# Fitting a Minibinder to Beta-1,4-Mannanase

How can a small protein cover oily side chains while accommodating the charges beside them? This site on beta-1,4-mannanase mixes aromatic rings and small alanines with lysines and aspartates on helices, next to a loop near the start of the chain. A 68-residue minibinder meets it mainly with beta strands.

Target sequence: GPLGSSACPSGATCGSYTVGGLGSRKQQVRNAGGSSLDLAVAMLETERMDTAYPYGDNKSGDAANFGIFKQNWLMLRSACAQFGGQGAGQYDNGAALNSSLGQDVSCLHQSQSHYGLDAWFAGHRNGASGLSSPNTADIAAYKAAVYWIKAQLDADSANLGNDTRFWVQVPAI

Starting binder: MLTIRTANGEEVDLRGKRVRILDSYRDKNGNVNVFFLVEDGDVETLKSAVLTPEEFEEFKRRLAEEAR

Computed backbone of the complex, before any changes:
């Protein structure tokens, strides 16, 4: 890869492999306004940058995740204007992001603008507890994984359109 | 010595190692979140740190000195 095969985040393993159709999907995300940072988040969260994972990521209420970035409902209803004023129990409305990449990317950008990038990462990774306690090792590791993938994309523009998926695994314990 | 505290609290001695800044952003507290590669022998590792603006300028200056 562009950073070499041994340039993983500290304390993690990482790599790449081919996912058929991913290049076309990367282009769709970019066409919807997705940056290399946005692609990195989507790539870390899902193999195919789609919403084929279980509904809400098997979570409900404020913890339910939607869209290709797995955005949690708490942050969506707090930061994305189309969901403004909604409560935790209305989380099914977040499913609109599963069927509209434009809304998905727009909500992502609104959320990052609302919280600022640092708090956004904390809440995105750990929900309400992350927003309350944003400086944990788990959140730092998540950010490093995202920026490692972003570095692959930034170092070689072919990765913005090819079928290569970059992945990071933080070892347990 | 060029020692840096990583975002998760680890202290790392960068003296004698090749270091390259990959990316950074300014957080809401005015601090710089920097992502950098550290080469130690044949192994490169991505690390991150949260630095005050003054620390970030010192970090960049020290890296430039080591490169020459």

All structures and outcomes here are model predictions, and experiments might show different effects on binding. Each candidate is compared with the working design, the best one so far.

## 1. L22P + N33Y

What does L22P + N33Y do to the starting binder? The candidate is far inferior by the score, with no reliable pose. Binder Leu22, on strand 3, originally rests against target Leu3, and Asn33, on strand 4, hydrogen-bonds to target Lys143. Proline can disrupt a strand and tyrosine is much bulkier than asparagine, so either could be responsible.

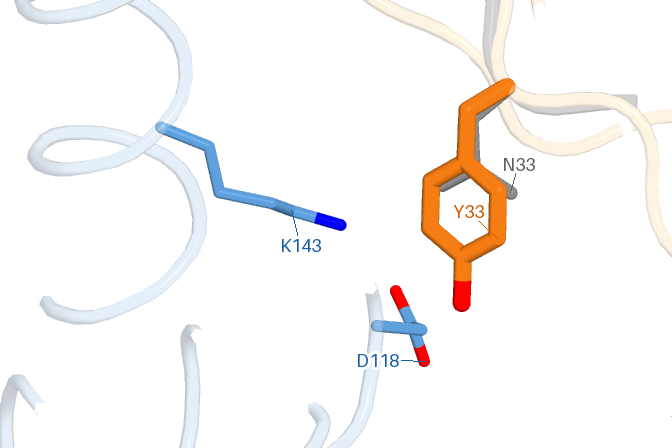
N33Y near target Asp118 and Lys143, overlaid on the earlier pose, with the old side chain gray, the new one orange and target residues blue. Throughout, dashed lines are the polar contacts of just the one model drawn; the text follows the consensus of the predictions, so the two can differ.

## 2. L37G

How does L37G, on strand 4, fare? It is inferior by a wide margin, and its placement is uncertain. Binder Leu37 only grazes target Leu3 and Ala7, so contacts explain little. Glycine may loosen the strand itself.

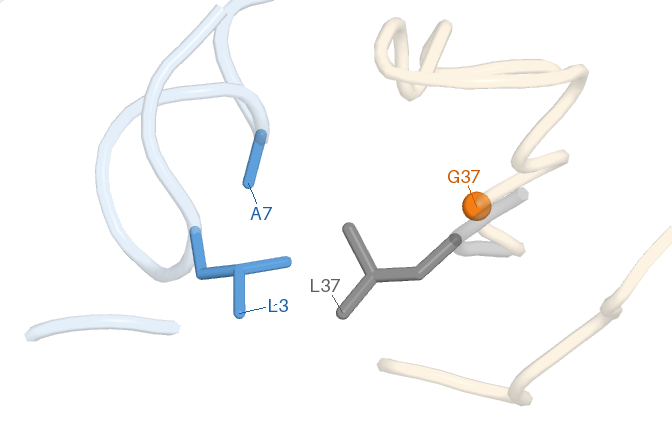
L37G beside target Leu3 and Ala7.

## 3. T45S

What follows from T45S, on strand 5? The score marks it as far inferior. Binder Thr45 lies against target Ser10, whereas the serine version finds no dependable pose. Threonine's extra methyl group may help both that packing and the strand's extended shape.

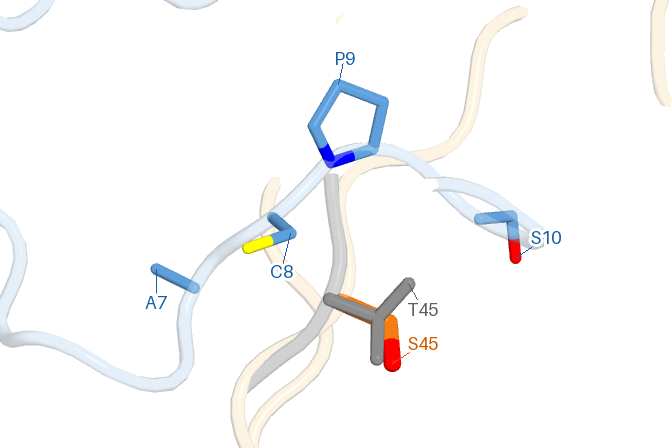
T45S by target Ala7, Cys8, Pro9 and Ser10, overlaid on the earlier pose.

## 4. F35H

How does F35H, on strand 4, compare? This candidate is much inferior by the score and cannot be placed reliably. Binder Phe35 packs against target Tyr147, and histidine's smaller, more polar ring is probably a poorer partner for that aromatic surface.

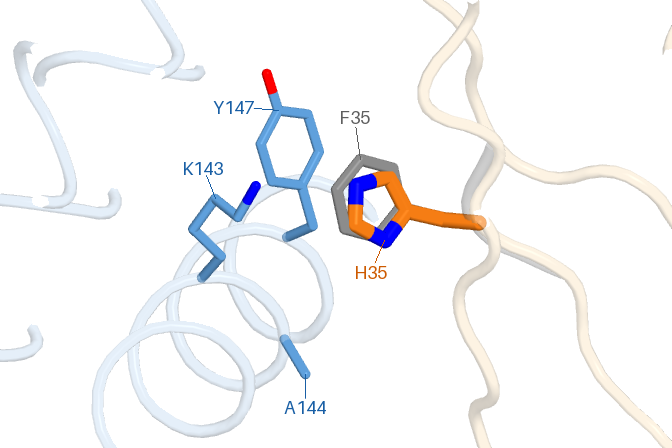
F35H near target Lys143, Ala144 and Tyr147, overlaid on the earlier pose.

## 5. Y25L

What happens with Y25L, on strand 3? The result is far inferior, with no trustworthy pose. Binder Tyr25 lies against target Leu117, Asp118 and Tyr147 and hydrogen-bonds to Asp118 and Lys143. Leucine cannot make those bonds and probably lacks the ring's reach and flat packing face.

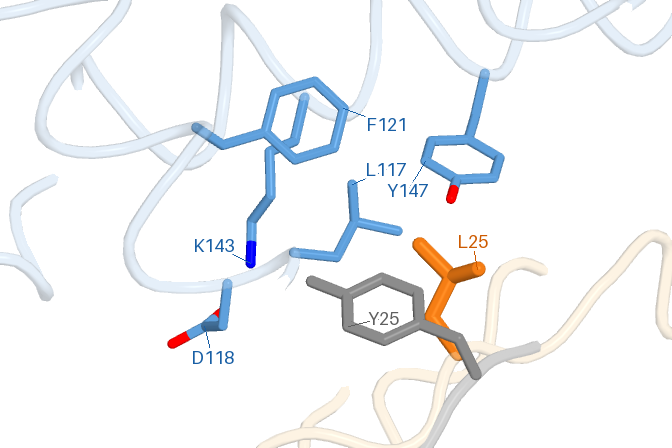
Y25L among target Leu117, Asp118, Phe121, Lys143 and Tyr147, overlaid on the earlier pose.

## 6. L46R

Where does L46R, on strand 5, leave the binder? By the score it is greatly inferior, and the pose is unresolved. Binder Leu46 pairs its backbone with target Cys8 and Ser10 while its side chain meets Ala144 and Trp148. Burying arginine's charge in this nonpolar spot is likely costly.

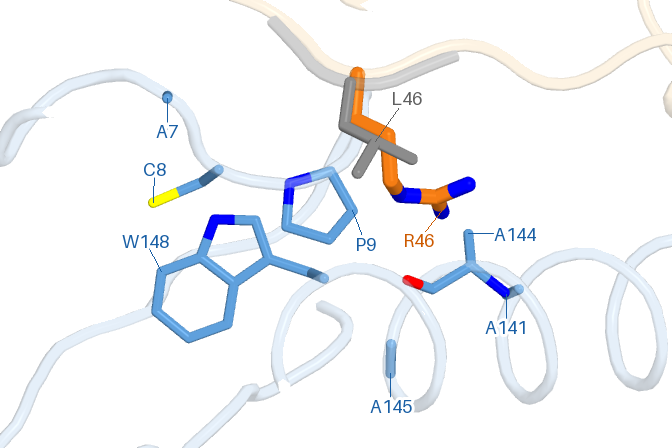
L46R near target Pro9, Ala144 and Trp148, overlaid on the earlier pose.

## 7. Y25F

What is the effect of Y25F? It proves far inferior by the score, without a dependable pose. Phenylalanine keeps the ring of binder Tyr25 but lacks the hydroxyl that bonds to target Asp118 and Lys143. The interface as it stands may rely on those bonds.

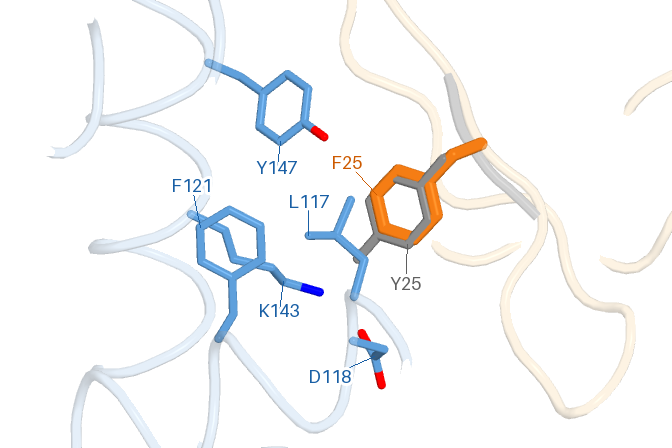
Y25F near target Leu117, Asp118, Lys143 and Tyr147, overlaid on the earlier pose.

## 8. D23E

What does D23E, on strand 3, bring? A far inferior candidate results, with uncertain placement. Binder Asp23 touches target Tyr147 and forms a salt bridge with Lys150, close to the like charge of Asp154. Glutamate's extra carbon may shift the charge away from its partner or toward Asp154.

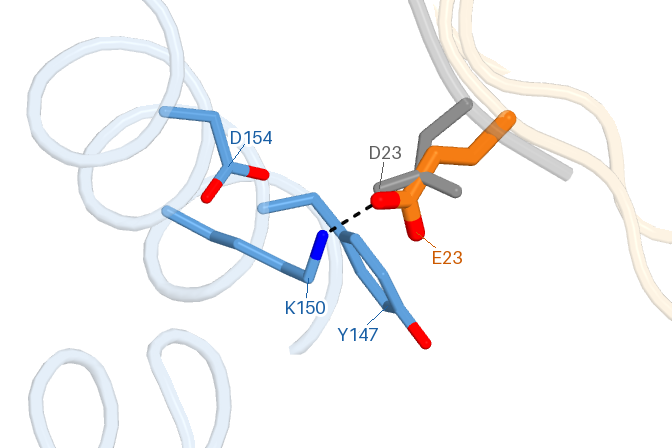
D23E with target Tyr147, Lys150 and Asp154.

## 9. L46F

How does the binder respond to L46F? It is superior by the score, and this becomes the working design. Like the leucine, binder Phe46 contacts target Ala144 and Trp148, and it adds Pro9 and Tyr147. The larger ring probably fills this hydrophobic space more fully.

Backbone pairing with target Ser10 persists, though the bond to Cys8 drops out. Elsewhere, binder Leu37 settles against target Leu3, and binder Thr45 leaves Ser10.

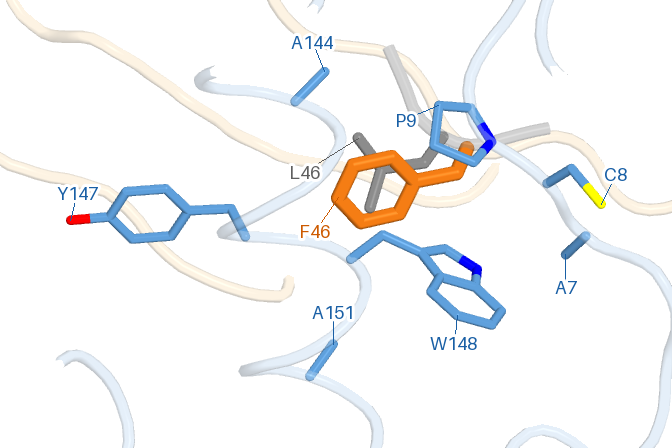
L46F among target Pro9, Ala144, Tyr147 and Trp148.

## 10. K47Y

What comes of K47Y, on strand 5? The score rates it superior, so it joins L46F in the working design. Binder Lys47 hydrogen-bonds to target Ser10, whereas Tyr47 packs against it, perhaps offering a steadier surface than flexible lysine. Binder Thr45 also regains Ser10 and Phe35 reaches target Lys143, while Leu37 loses target Leu3.

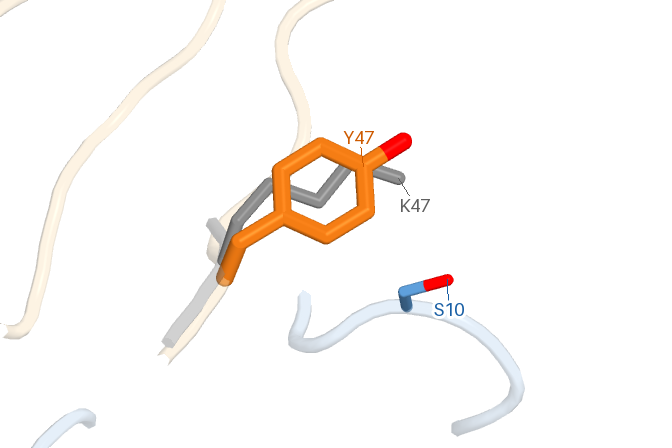
K47Y next to target Ser10.

## 11. F35W

How does F35W turn out? It is much inferior by the score, and no reliable pose emerges. Binder Phe35 now sits against target Lys143 and Tyr147. Tryptophan is also aromatic, but its double ring may be too large for the space.

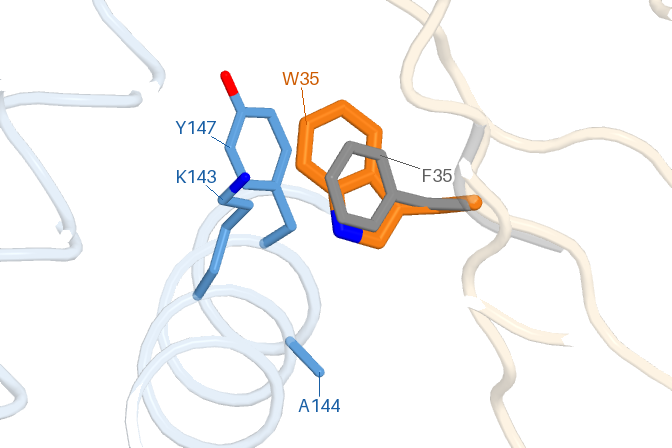
F35W by target Lys143, Ala144 and Tyr147, overlaid on the earlier pose.

## 12. N8Q + Y25F

What does N8Q + Y25F do? The pair is superior by the score, and both substitutions enter the working design. Binder Asn8, in a loop, only brushes target Ser10 and Ala140, while the longer Gln8 packs on Ala140.

Binder Phe25 keeps target Leu117 and Tyr147, gives up tyrosine's packing and hydrogen bond with Lys143, and gains Asp118 and Phe121. Binder Lys28 loses target Gly116, and Phe35 loses Lys143.

Y25F alone fares badly in the starting binder, so its effect appears to depend on context. Gln8, Phe46 or Tyr47 may make the hydroxyl dispensable, but neither new substitution can be credited separately.

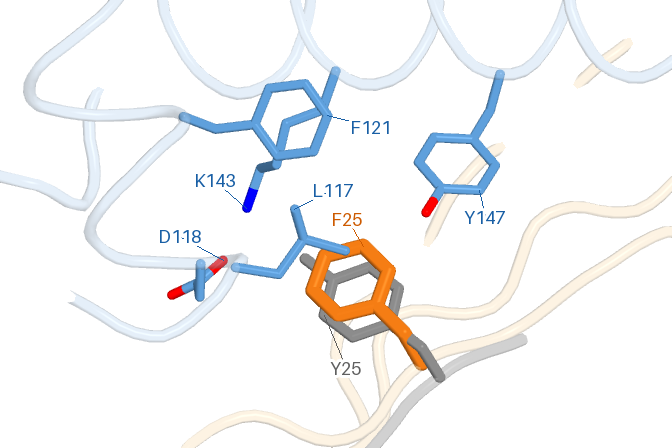
Y25F among target Leu117, Asp118, Phe121, Lys143 and Tyr147.

## 13. F35L

Where does F35L stand? The score puts it far below the working design, and its pose is doubtful. Binder Phe35 at this stage contacts target Ala144 and Tyr147. Leucine is hydrophobic but lacks a flat ring. Together with histidine and tryptophan, it suggests that size, shape and low polarity all matter here.

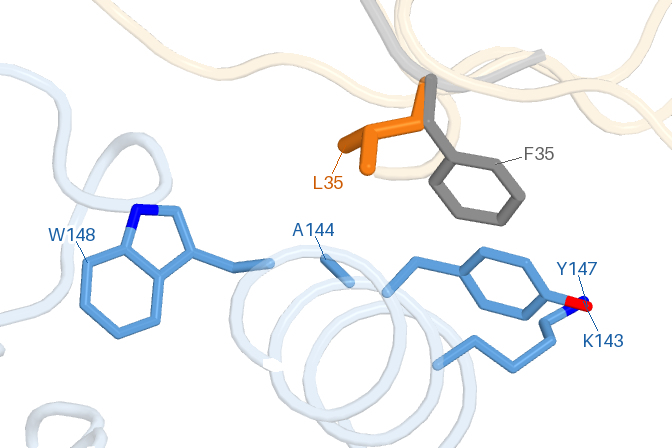
F35L near target Lys143, Ala144, Tyr147 and Trp148, overlaid on the earlier pose.

## 14. Q8F + N33Y

What results from Q8F + N33Y? This candidate is greatly inferior by the score and cannot be confidently positioned. Binder Gln8 packs on target Ala140, and Asn33 hydrogen-bonds to target Lys143. Either new ring could crowd its site. N33Y has now appeared in two inferior pairs, which casts suspicion without isolating it.

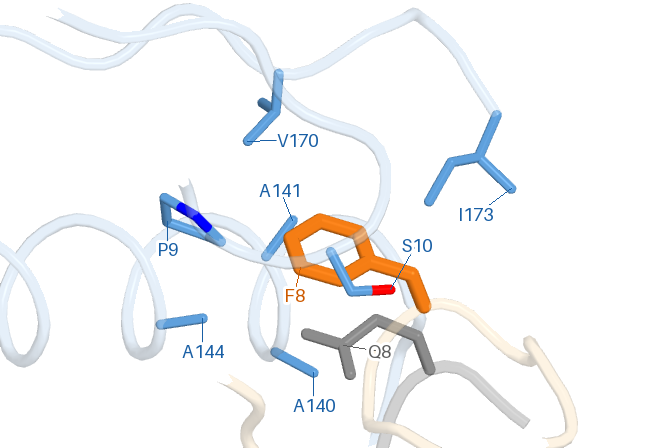
Q8F near target Pro9, Ser10, Ala140 and Ala144.

## 15. E10D

How does E10D, on strand 2, perform? It is about level by the score, and the working design keeps glutamate. Binder Glu10 hydrogen-bonds to target Ser10, which the shorter Asp10 only skims. That bond seems to contribute little.

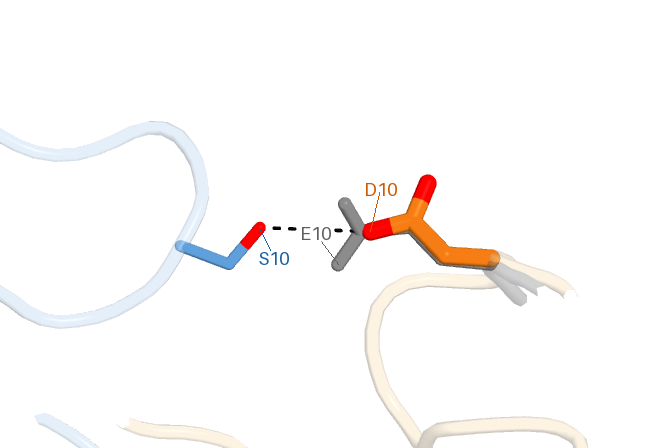
E10D beside target Ser10.

## 16. A7K + N33H

What happens under A7K + N33H? The pair is inferior by a large margin, with no settled pose. Binder Ala7, in a loop, has only a glancing contact with target Ala140, while Asn33 bonds to target Lys143. Lysine adds bulk and charge, and histidine may misplace the hydrogen-bond acceptor, but their effects cannot be separated.

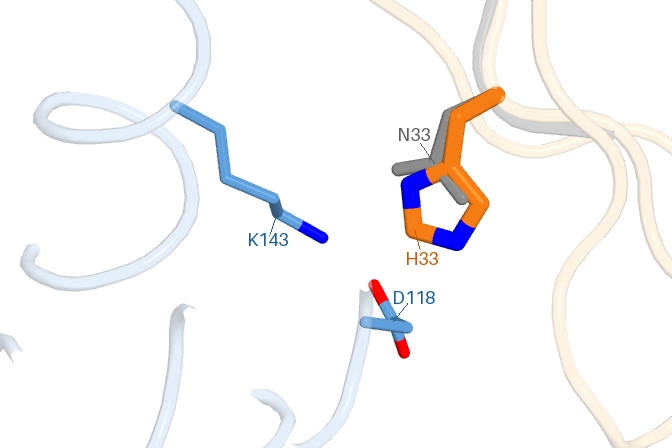
N33H near target Asp118 and Lys143, overlaid on the earlier pose.

## 17. E10H + F25K

How does E10H + F25K compare? By the score it is far inferior, and its placement is unreliable. Binder Glu10 bonds to target Ser10, and Phe25 packs against target Leu117, Asp118, Phe121 and Tyr147. Since E10D changes little, lysine in the largely hydrophobic patch is the likelier cause, though histidine may contribute.

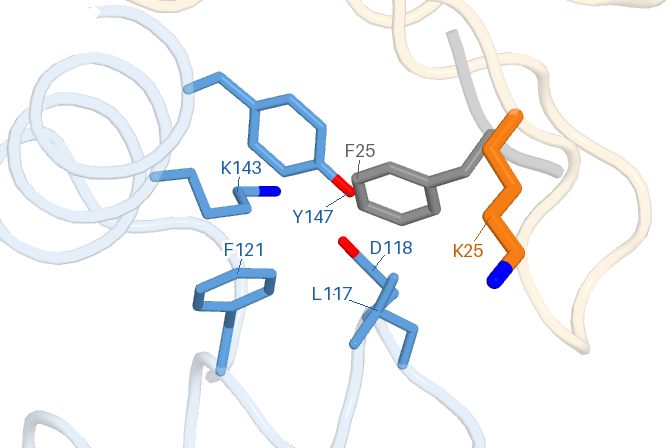
F25K among target Leu117, Asp118, Phe121, Lys143 and Tyr147, overlaid on the earlier pose.

## The resulting design

The best design overall is candidate 12, carrying N8Q + Y25F + L46F + K47Y. It is far superior to the start by the score, and its interface is predicted with confidence.

Final binder: MLTIRTAQGEEVDLRGKRVRILDSFRDKNGNVNVFFLVEDGDVETFYSAVLTPEEFEEFKRRLAEEAR

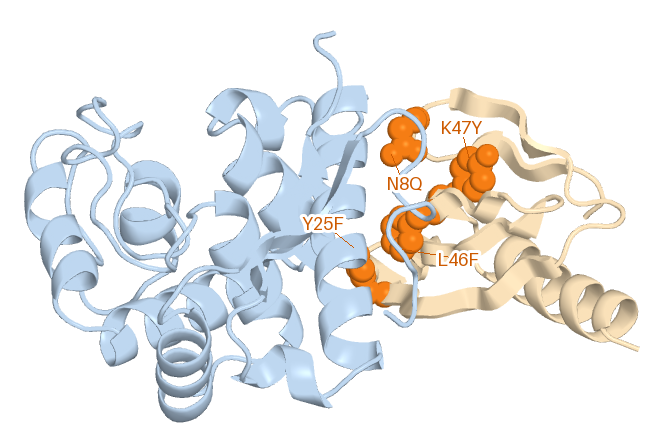
The whole final complex, with the target pale blue, the binder pale orange and side chains that differ from the start as orange spheres.

## What this target wants

The predictions favor three binder rings gathered around target Tyr147. Phe46 also covers target Pro9, Ala144 and Trp148, and its backbone pairs with Cys8 and Ser10 in the final model. Phe35 meets target Ala144 and outperforms every replacement tried. Position 25 reaches target Leu117 and Phe121, with tyrosine preferred in the starting binder and phenylalanine accepted alongside the other retained substitutions.

Around this core, they favor binder Asp23 for its short reach to target Lys150, Thr45 and Tyr47 against target Ser10, and Leu37 near target Leu3. Binder Gln8 at target Ala140, Leu22 at Leu3 and Asn33 at Lys143 are reasonable to keep, although each is changed only in pairs. Binder position 10 accepts either acidic side chain.

The predictions discourage positive charge in the hydrophobic core, replacing the rings at binder positions 25 and 35 with leucine, enlarging Phe35 or Asp23, and trimming Leu37 or Thr45. Even a change of one carbon can unsettle the modelled interface.